User: A tryptophan sits in a loop of the target, the UPF0102 protein DD412_04660 from Alphaproteobacteria. How does this 69-residue minibinder meet it?

Target: MAISNLKTKQKYEQKGRFAERWAALFLQLKGYKILKRRYQNPLGEIDLILQKGRSIIFCEVKARRSLKTGLEAFSPHQQRRITNGARHFQTRHPAFQSYDYRFDYLIVYGWRCHHLKNAWQ

Starting binder: MTERERREARDRVLEFIRLAVRLSDGEYDGVTEADVERALARLTDEDVEFLLDMMEAVYEAHRRERRRQ

This is the structural model for those sequences.
Amino acid sequence: MAISNLKTKQKYEQKGRFAERWAALFLQLKGYKILKRRYQNPLGEIDLILQKGRSIIFCEVKARRSLKTGLEAFSPHQQRRITNGARHFQTRHPAFQSYDYRFDYLIVYGWRCHHLKNAWQ
Amino acid sequence: MTERERREARDRVLEFIRLAVRLSDGEYDGVTEADVERALARLTDEDVEFLLDMMEAVYEAHRRERRRQ
């Protein structure tokens, strides 16, 4: 790997933006439409809100060194906060009220994405 | 930068993306981590900047759908 390529990637990662951007690109290539990024709600922030067909997907993005540590970062507390934020989203967007809601987890490690569909309810 | 040079940069970046997505999808048949690392190693600093700019543009592409009209 060229040393200058590594320095450029490290600079981007130091800004704390790589994982969400890579996840967004990955998901759009898989046919997901991004509706919201970093959706603010009373309990915090949802990383990505997506649409595919008649499904609205609330997706948490985790950047970790490996798949294993990404799976270990799976937190019931955060899941409950995102679920409550989804209710907030639903009340603010009546056009989507009849859609199916889904909760996904996306682990970014290196350049790989592991996408856990229907990761919790 | 010439048109040929721009096309060649785009092709290197797109090839990297294609390989990384295939590896991620578990379509590992014919694609390994080594393939992805080799494709990454072919990227110049300008190619990496193009990739990062494209990722940002894609990430921001749907802000206009939330605009107030």
């Amino acid at each position: 790997m060229a040393i200058s390529n590594l320095k450029t990637k490290q600079k981007y990662e130091q800004k704390g933006r790589f994982a969400e951007r890579w996840a967004a690109l990955f998901l759009q290539l898989k046919g997901y439409k991004i509706l919201k990024r970093r959706y603010q709600n009373p309990l915090g922030e949802i990383d990505l809100i997506l649409q595919k067909g008649r499904s609205i997907i609330f997706c948490e993005v985790k950047a970790r060194r490996s798949l294993k540590t990404g799976l270990e970062a799976f937190s019931p507390h955060q899941q409950r906060r995102i679920t409550n934020g989804a209710r907030h989203f639903q009340t603010r967007h009546p056009a989507f009220q009849s859609y199916d809601y889904r909760f996904d987890y996306l682990i970014v490690y290196g350049w790989r994405c592991h996408h856990l569909k229907n990761a919790w309810q | 930068m010439t048109e040929r040079e721009r096309r060649e940069a785009r092709d290197r970046v797109l090839e990297f993306i294609r390989l990384a997505v295939r590896l991620s999808d578990g379509e590992y048949d014919g694609v390994t981590e080594a393939d992805v690392e080799r494709a990454l190693a072919r990227l110049t600093d300008e190619d990496v900047e193009f990739l990062l700019d494209m990722m940002e543009a894609v990430y921001e592409a749907h802000r206009r759908e939330r605009r107030r009209q």

Reply: The binder's Phe16, Leu40 and Leu51 pack against that residue, Trp111. The binder's first helix also lies against target Trp22 and Phe26, while its third runs past Arg21 and Leu25. All structures and effects here are computed predictions, with no binding measurements behind them.

User: What does L23E/L40Y, in the first and second helices, do?

Reply: It is predicted to impair binding, so the starting binder remains the working design. Leu23 packs against target Arg112, whereas glutamate finds no lasting partner despite its complementary charge. Tyr40 still meets Trp111, but the pose shifts, and binder Leu51 loses that tryptophan as Val36 gains it. Either mutation could be responsible.

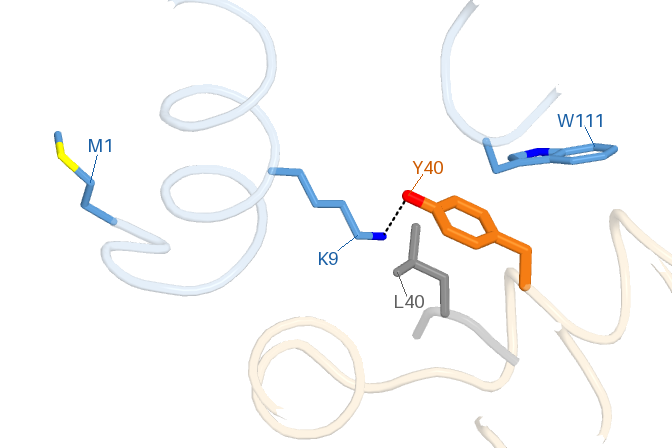
L40Y near target Met1, Lys9 and Trp111, with the old side chain gray, the new one orange and target residues blue. In every panel, a dashed line is a polar contact in that particular model; the description keeps to bonds found in a majority of the models.

User: And E33R/M55L/V58A/E65D?

Reply: Predicted affinity falls sharply, and the variant is dropped. It has no reliable pose, so only the old contacts offer clues. Glu33 in the second helix forms a salt bridge with target Arg112, which arginine would probably repel. In the third helix, Met55 nestles among target Phe18, Arg21, Trp22 and Leu25, and Val58 covers Leu25 and Gln28; shorter side chains may fit less well. Glu65, in the tail, only grazes target Lys33.

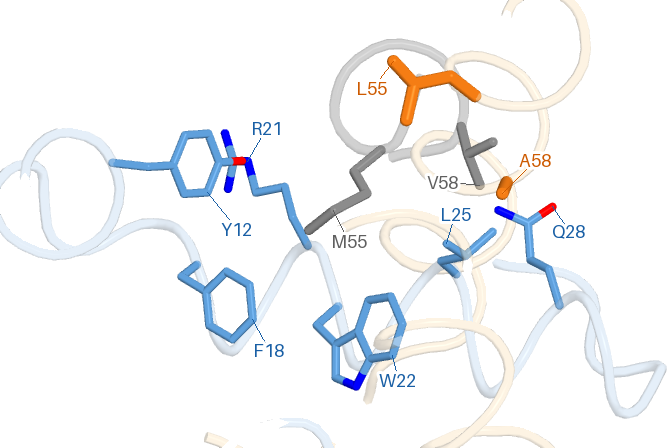
M55L/V58A overlaid on the earlier pose, near target Phe18, Arg21, Trp22, Leu25 and Gln28.

User: How does Y28P/R66H, both in loops, fare?

Reply: The predicted effect is positive, and this becomes the working design. Neither position holds a target contact before or after. Elsewhere, binder Leu40 leaves Trp111 and Asp45 loses its hydrogen bond to target Ser4, so the contacts do not explain the gain.

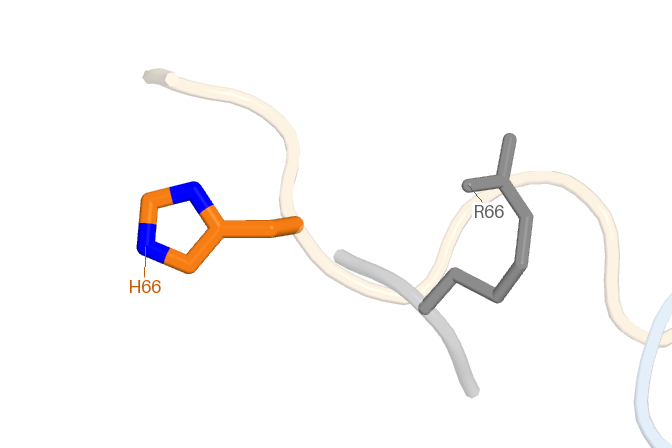
R66H with the old binder overlaid on the new pose and no target residue close enough to draw.

User: What about A61G, just past the third helix?

Reply: Predicted affinity increases, and the mutation is carried forward. Alanine only brushes target Arg37 and glycine has no stable contact, but binder Tyr59 now also packs against target Leu48. A more flexible backbone may let the tyrosine settle further in.

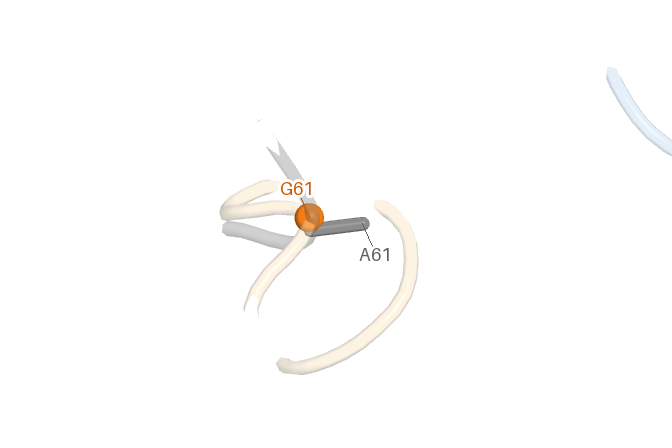
A61G, with no target residue close enough to draw.

User: And V48A/E60R/R63F/E65L, across the third helix and tail?

Reply: This variant is predicted to improve binding and becomes the working design. The previously unengaged tail now lies against the target: Leu65 packs on Leu25 and Leu29, and the backbones of Phe63 and Leu65 hydrogen-bond to Gln28. Binder Arg64 and Arg67 join in against Gln28 and Leu29, respectively.

Meanwhile, Ala48 gives up valine's faint contact with target Asn5, and Arg60 brings a like charge near target Arg17 and Arg21, where glutamate only skimmed Arg21 and Arg37. Covering the hydrophobic leucines plausibly outweighs this, though no mutation is tested alone.

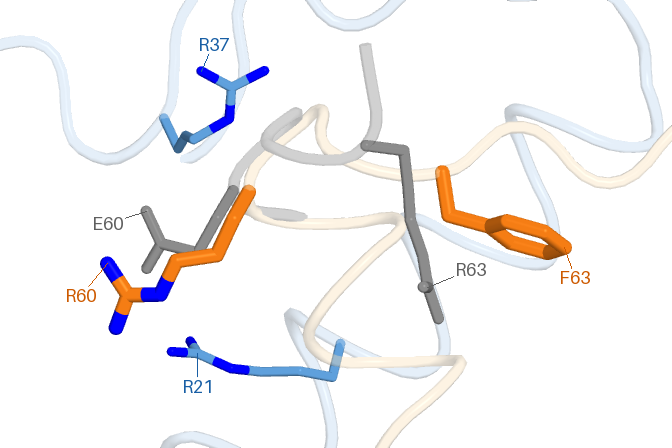
E60R/R63F with target Arg21 and Arg37.

User: What happens with Y59L in the third helix?

Reply: Predicted affinity decreases, so tyrosine stays. Leucine still packs against target Glu20, Arg21, Ala24 and Arg37, but loses the reach to Leu48, the hydrogen bond to Glu20 and a backbone hydrogen bond with Arg37. This partly polar pocket seems to suit a long ring tipped with a hydroxyl.

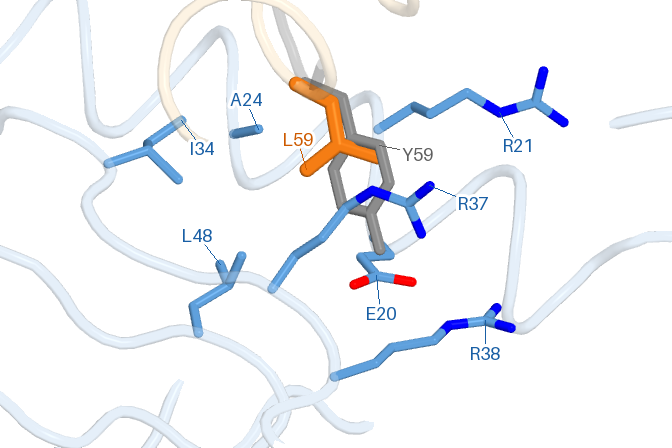
Y59L among target Glu20, Arg21, Ala24, Arg37 and Leu48.

User: Does R68L in the tail change anything?

Reply: Predicted affinity holds about level, and the mutation is not kept. Arg68 has no regular partner; leucine reaches target Leu29, but binder Arg67 lets go of it. One contact apparently just replaces another.

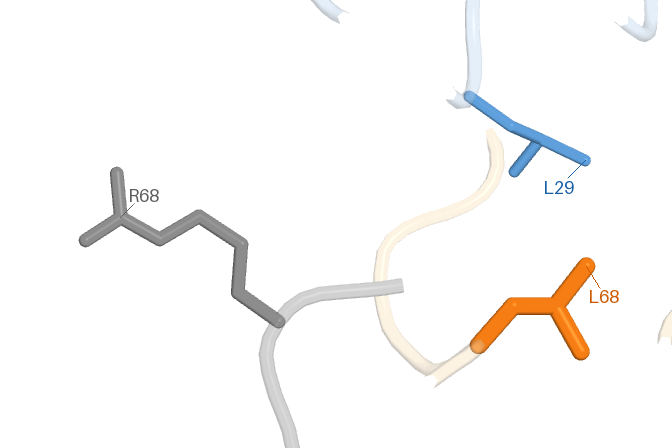
R68L beside target Leu29, with the old binder overlaid on the new pose.

User: And E15R/F50L, in the first and third helices?

Reply: The predicted effect is neutral, leaving the working design as it is. Neither position engages the target with either side chain, which may be why even a charge reversal is tolerated. Binder Arg67 again slips off Leu29.

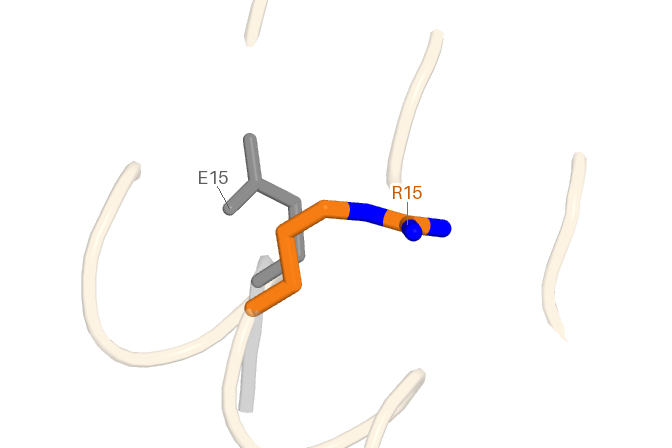
E15R, with no target residue close enough to draw.

User: What comes of S24I/Y59K, in those same helices?

Reply: It is predicted to impair binding severely and is discarded, with no dependable pose. Ser24 fits against target Phe26 and Cys113 and hydrogen-bonds to the Cys113 backbone; isoleucine is bulkier and lacks the hydroxyl. Lysine at 59 would remove the ring and put positive charge near target Arg21 and Arg37. Either could contribute.

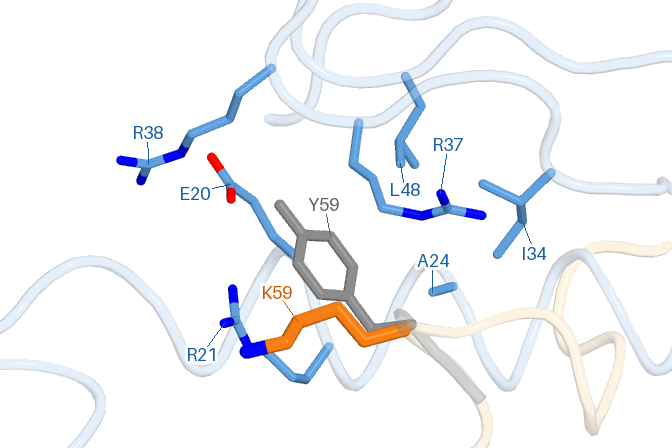
Y59K overlaid on the earlier pose, near target Glu20, Arg21, Arg37 and Leu48.

User: How about L52M in the third helix?

Reply: Predicted affinity barely moves, so leucine stays. It packs against target Phe18, while the longer methionine meets Thr8, Lys9 and Tyr12 instead. Binder Leu51 also replaces Val36 on Trp111, and Leu40 gains a backbone hydrogen bond to target Asn5. These look like equivalent arrangements.

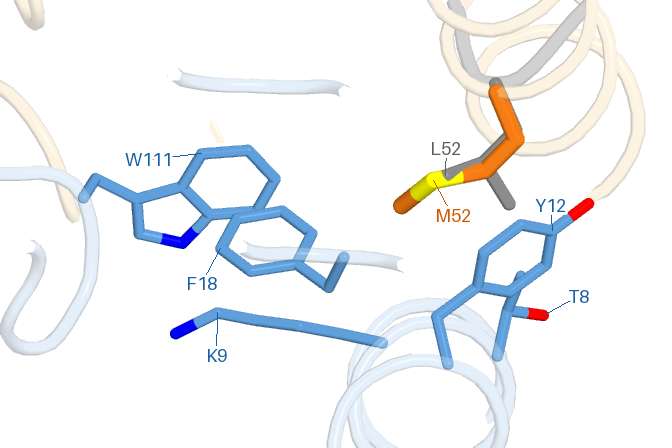
L52M with target Thr8, Lys9, Tyr12, Phe18 and Trp111.

User: And A9S in the first helix?

Reply: There is essentially no predicted effect, and it is not adopted. Neither alanine nor serine makes a lasting target contact, so the added hydroxyl has no partner across the interface.

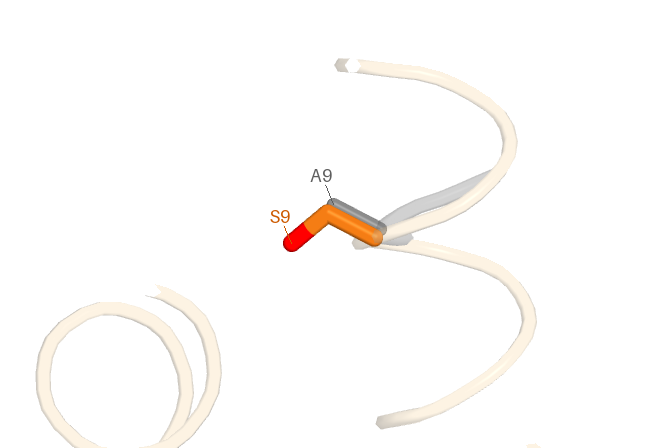
A9S, with no target residue close enough to draw.

User: What does R67M do in the tail?

Reply: Predicted binding is much the same, so arginine remains. Both side chains pack on target Leu29, suggesting that arginine contributes its hydrocarbon stem rather than its charge. Binder Phe63 loses its backbone hydrogen bond to Gln28, while Phe16 picks up target Trp22.

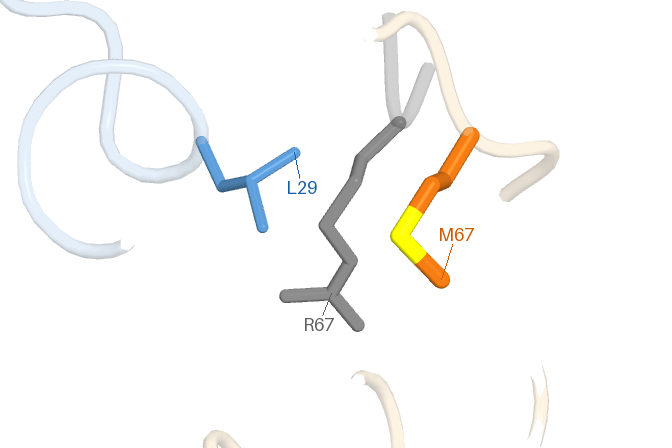
R67M beside target Leu29.

User: And S24T/D25Q/E56R/F63W?

Reply: Predicted affinity falls steeply, and the variant is set aside without a trustworthy pose. It removes the salt bridges from binder Asp25 to target Lys30 and from binder Glu56 to target Arg21, the latter becoming a likely repulsion. Threonine keeps a hydroxyl but may crowd Ser24's place by Phe26 and Cys113. Tryptophan enlarges position 63, whose contact with Gln28 is through the backbone. The individual shares cannot be separated.

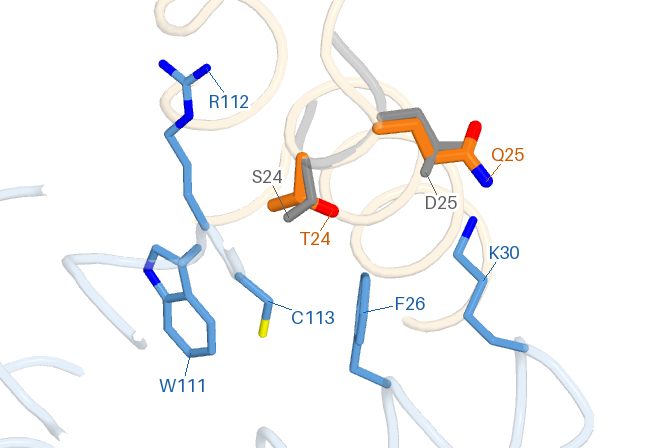
S24T/D25Q overlaid on the earlier pose, near target Phe26, Lys30 and Cys113.

User: What about L43M, in the loop before the third helix?

Reply: The predicted effect is negative, so leucine is retained. Leu43 has no persistent target contact in the working design, yet the variant takes a different pose, with methionine grazing target Leu25 and Leu29. Leucine may help hold the binder's helices in position.

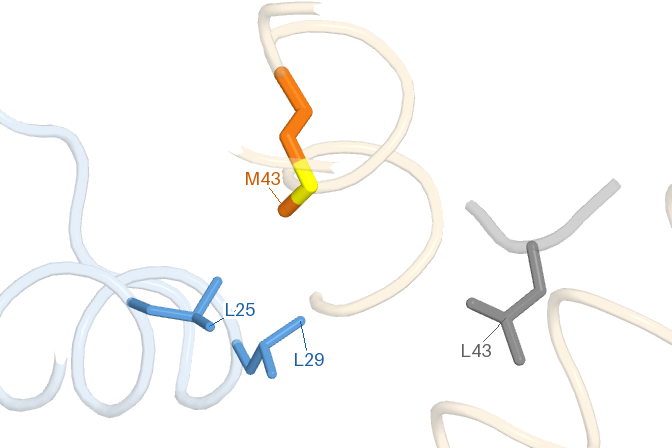
L43M near target Leu25 and Leu29, with the old binder overlaid on the new pose.

User: How does H62T/R68L in the tail compare?

Reply: Predicted affinity is roughly unchanged, and neither mutation is kept. Position 62 stays clear of the target as histidine or threonine. Leu68 takes over target Leu29 from Arg67, just as it does alone.

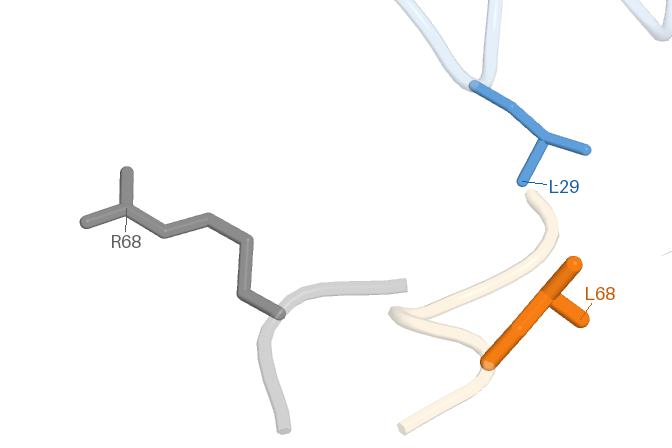
R68L beside target Leu29, with the old binder overlaid on the new pose.

User: And A20V/A41Y/L43M/A48Q?

Reply: Predicted affinity decreases, so the working design stands. In the first helix, Val20 adds target Trp111 to alanine's contact with Trp22. Positions 41 and 43 make no firm contact before or after, and Gln48 merely brushes target Leu6 and Lys7. Binder Leu52 loses Phe18, and Leu51 replaces Val36 on Trp111. L43M is unfavorable alone and may account for the decline, although the other mutations could contribute.

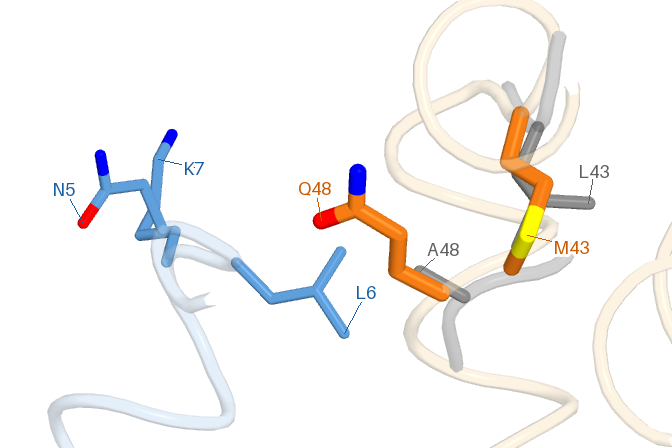
A48Q/L43M with target Asn5, Leu6 and Lys7.

User: What is the result of R60E/R67I?

Reply: The predicted effect is negligible, and the variant is not taken forward. Restoring Glu60 removes the like charge near target Arg17 and Arg21, but glutamate only skims Arg37. Ile67 covers target Leu29 as arginine does, while binder Phe63 loses its hydrogen bond and Phe16 gains Trp22. Charge at 60 seems to matter little, unless these effects cancel.

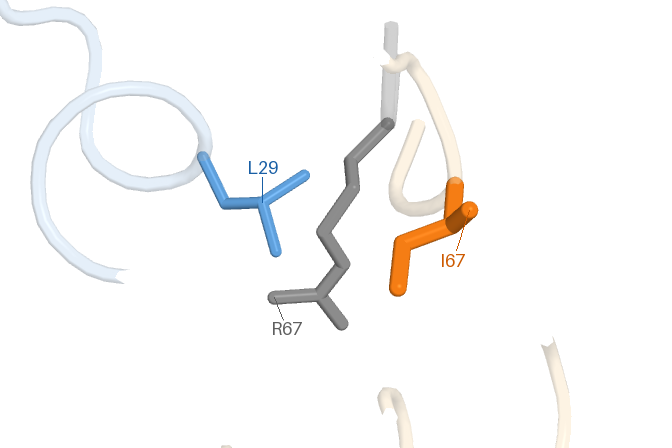
R67I beside target Leu29.

User: And D29T/R68L, both in loops?

Reply: Predicted affinity stays about even, so the working design holds. Binder position 29 has no target partner either way, and Leu68 again replaces Arg67 on target Leu29. Binder Phe16 and Leu40 gain contacts with Trp22 and Trp111, respectively, without evident benefit.

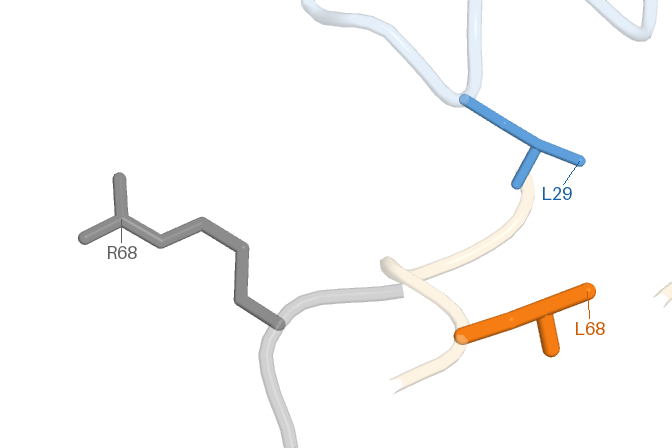
R68L next to target Leu29, with the old binder overlaid on the new pose.

User: Which design is best overall?

Reply: The one carrying Y28P/V48A/E60R/A61G/R63F/E65L/R66H. Its interface is modelled with confidence, and its predicted binding is far better than the starting binder's.

Final binder: MTERERREARDRVLEFIRLAVRLSDGEPDGVTEADVERALARLTDEDAEFLLDMMEAVYRGHFRLHRRQ

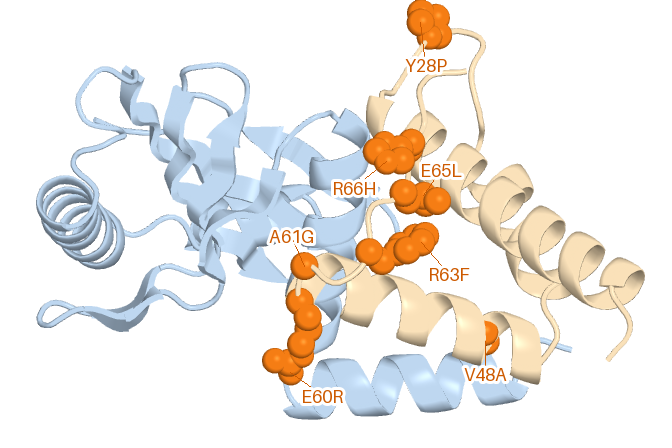
The final complex, with the target pale blue, the binder pale orange and side chains that differ from the start as orange spheres.

User: What does this target want from a binder?

Reply: The predictions favor hydrophobic cover for the target's Phe18, Trp22, Leu25, Phe26 and Trp111, supplied by binder Phe16, Ile17, Ala20, Val21, Val36, Leu52, Met55 and Val58. A tail with Leu65 extends that cover to Leu29, and glycine is preferred over alanine at 61. Tyrosine at 59 has direct support, pairing ring packing with a hydrogen bond to target Glu20.

They also favor a small Ser24 against the target's Cys113 backbone, and acidic Asp25, Glu33 and Glu56 opposite target Lys30, Arg112 and Arg21, though these are only changed in combinations. The models argue against losing those salt bridges, enlarging position 24, replacing Tyr59 or putting methionine at 43. Extra hydrophobic residues at 67 or 68 bring no predicted gain.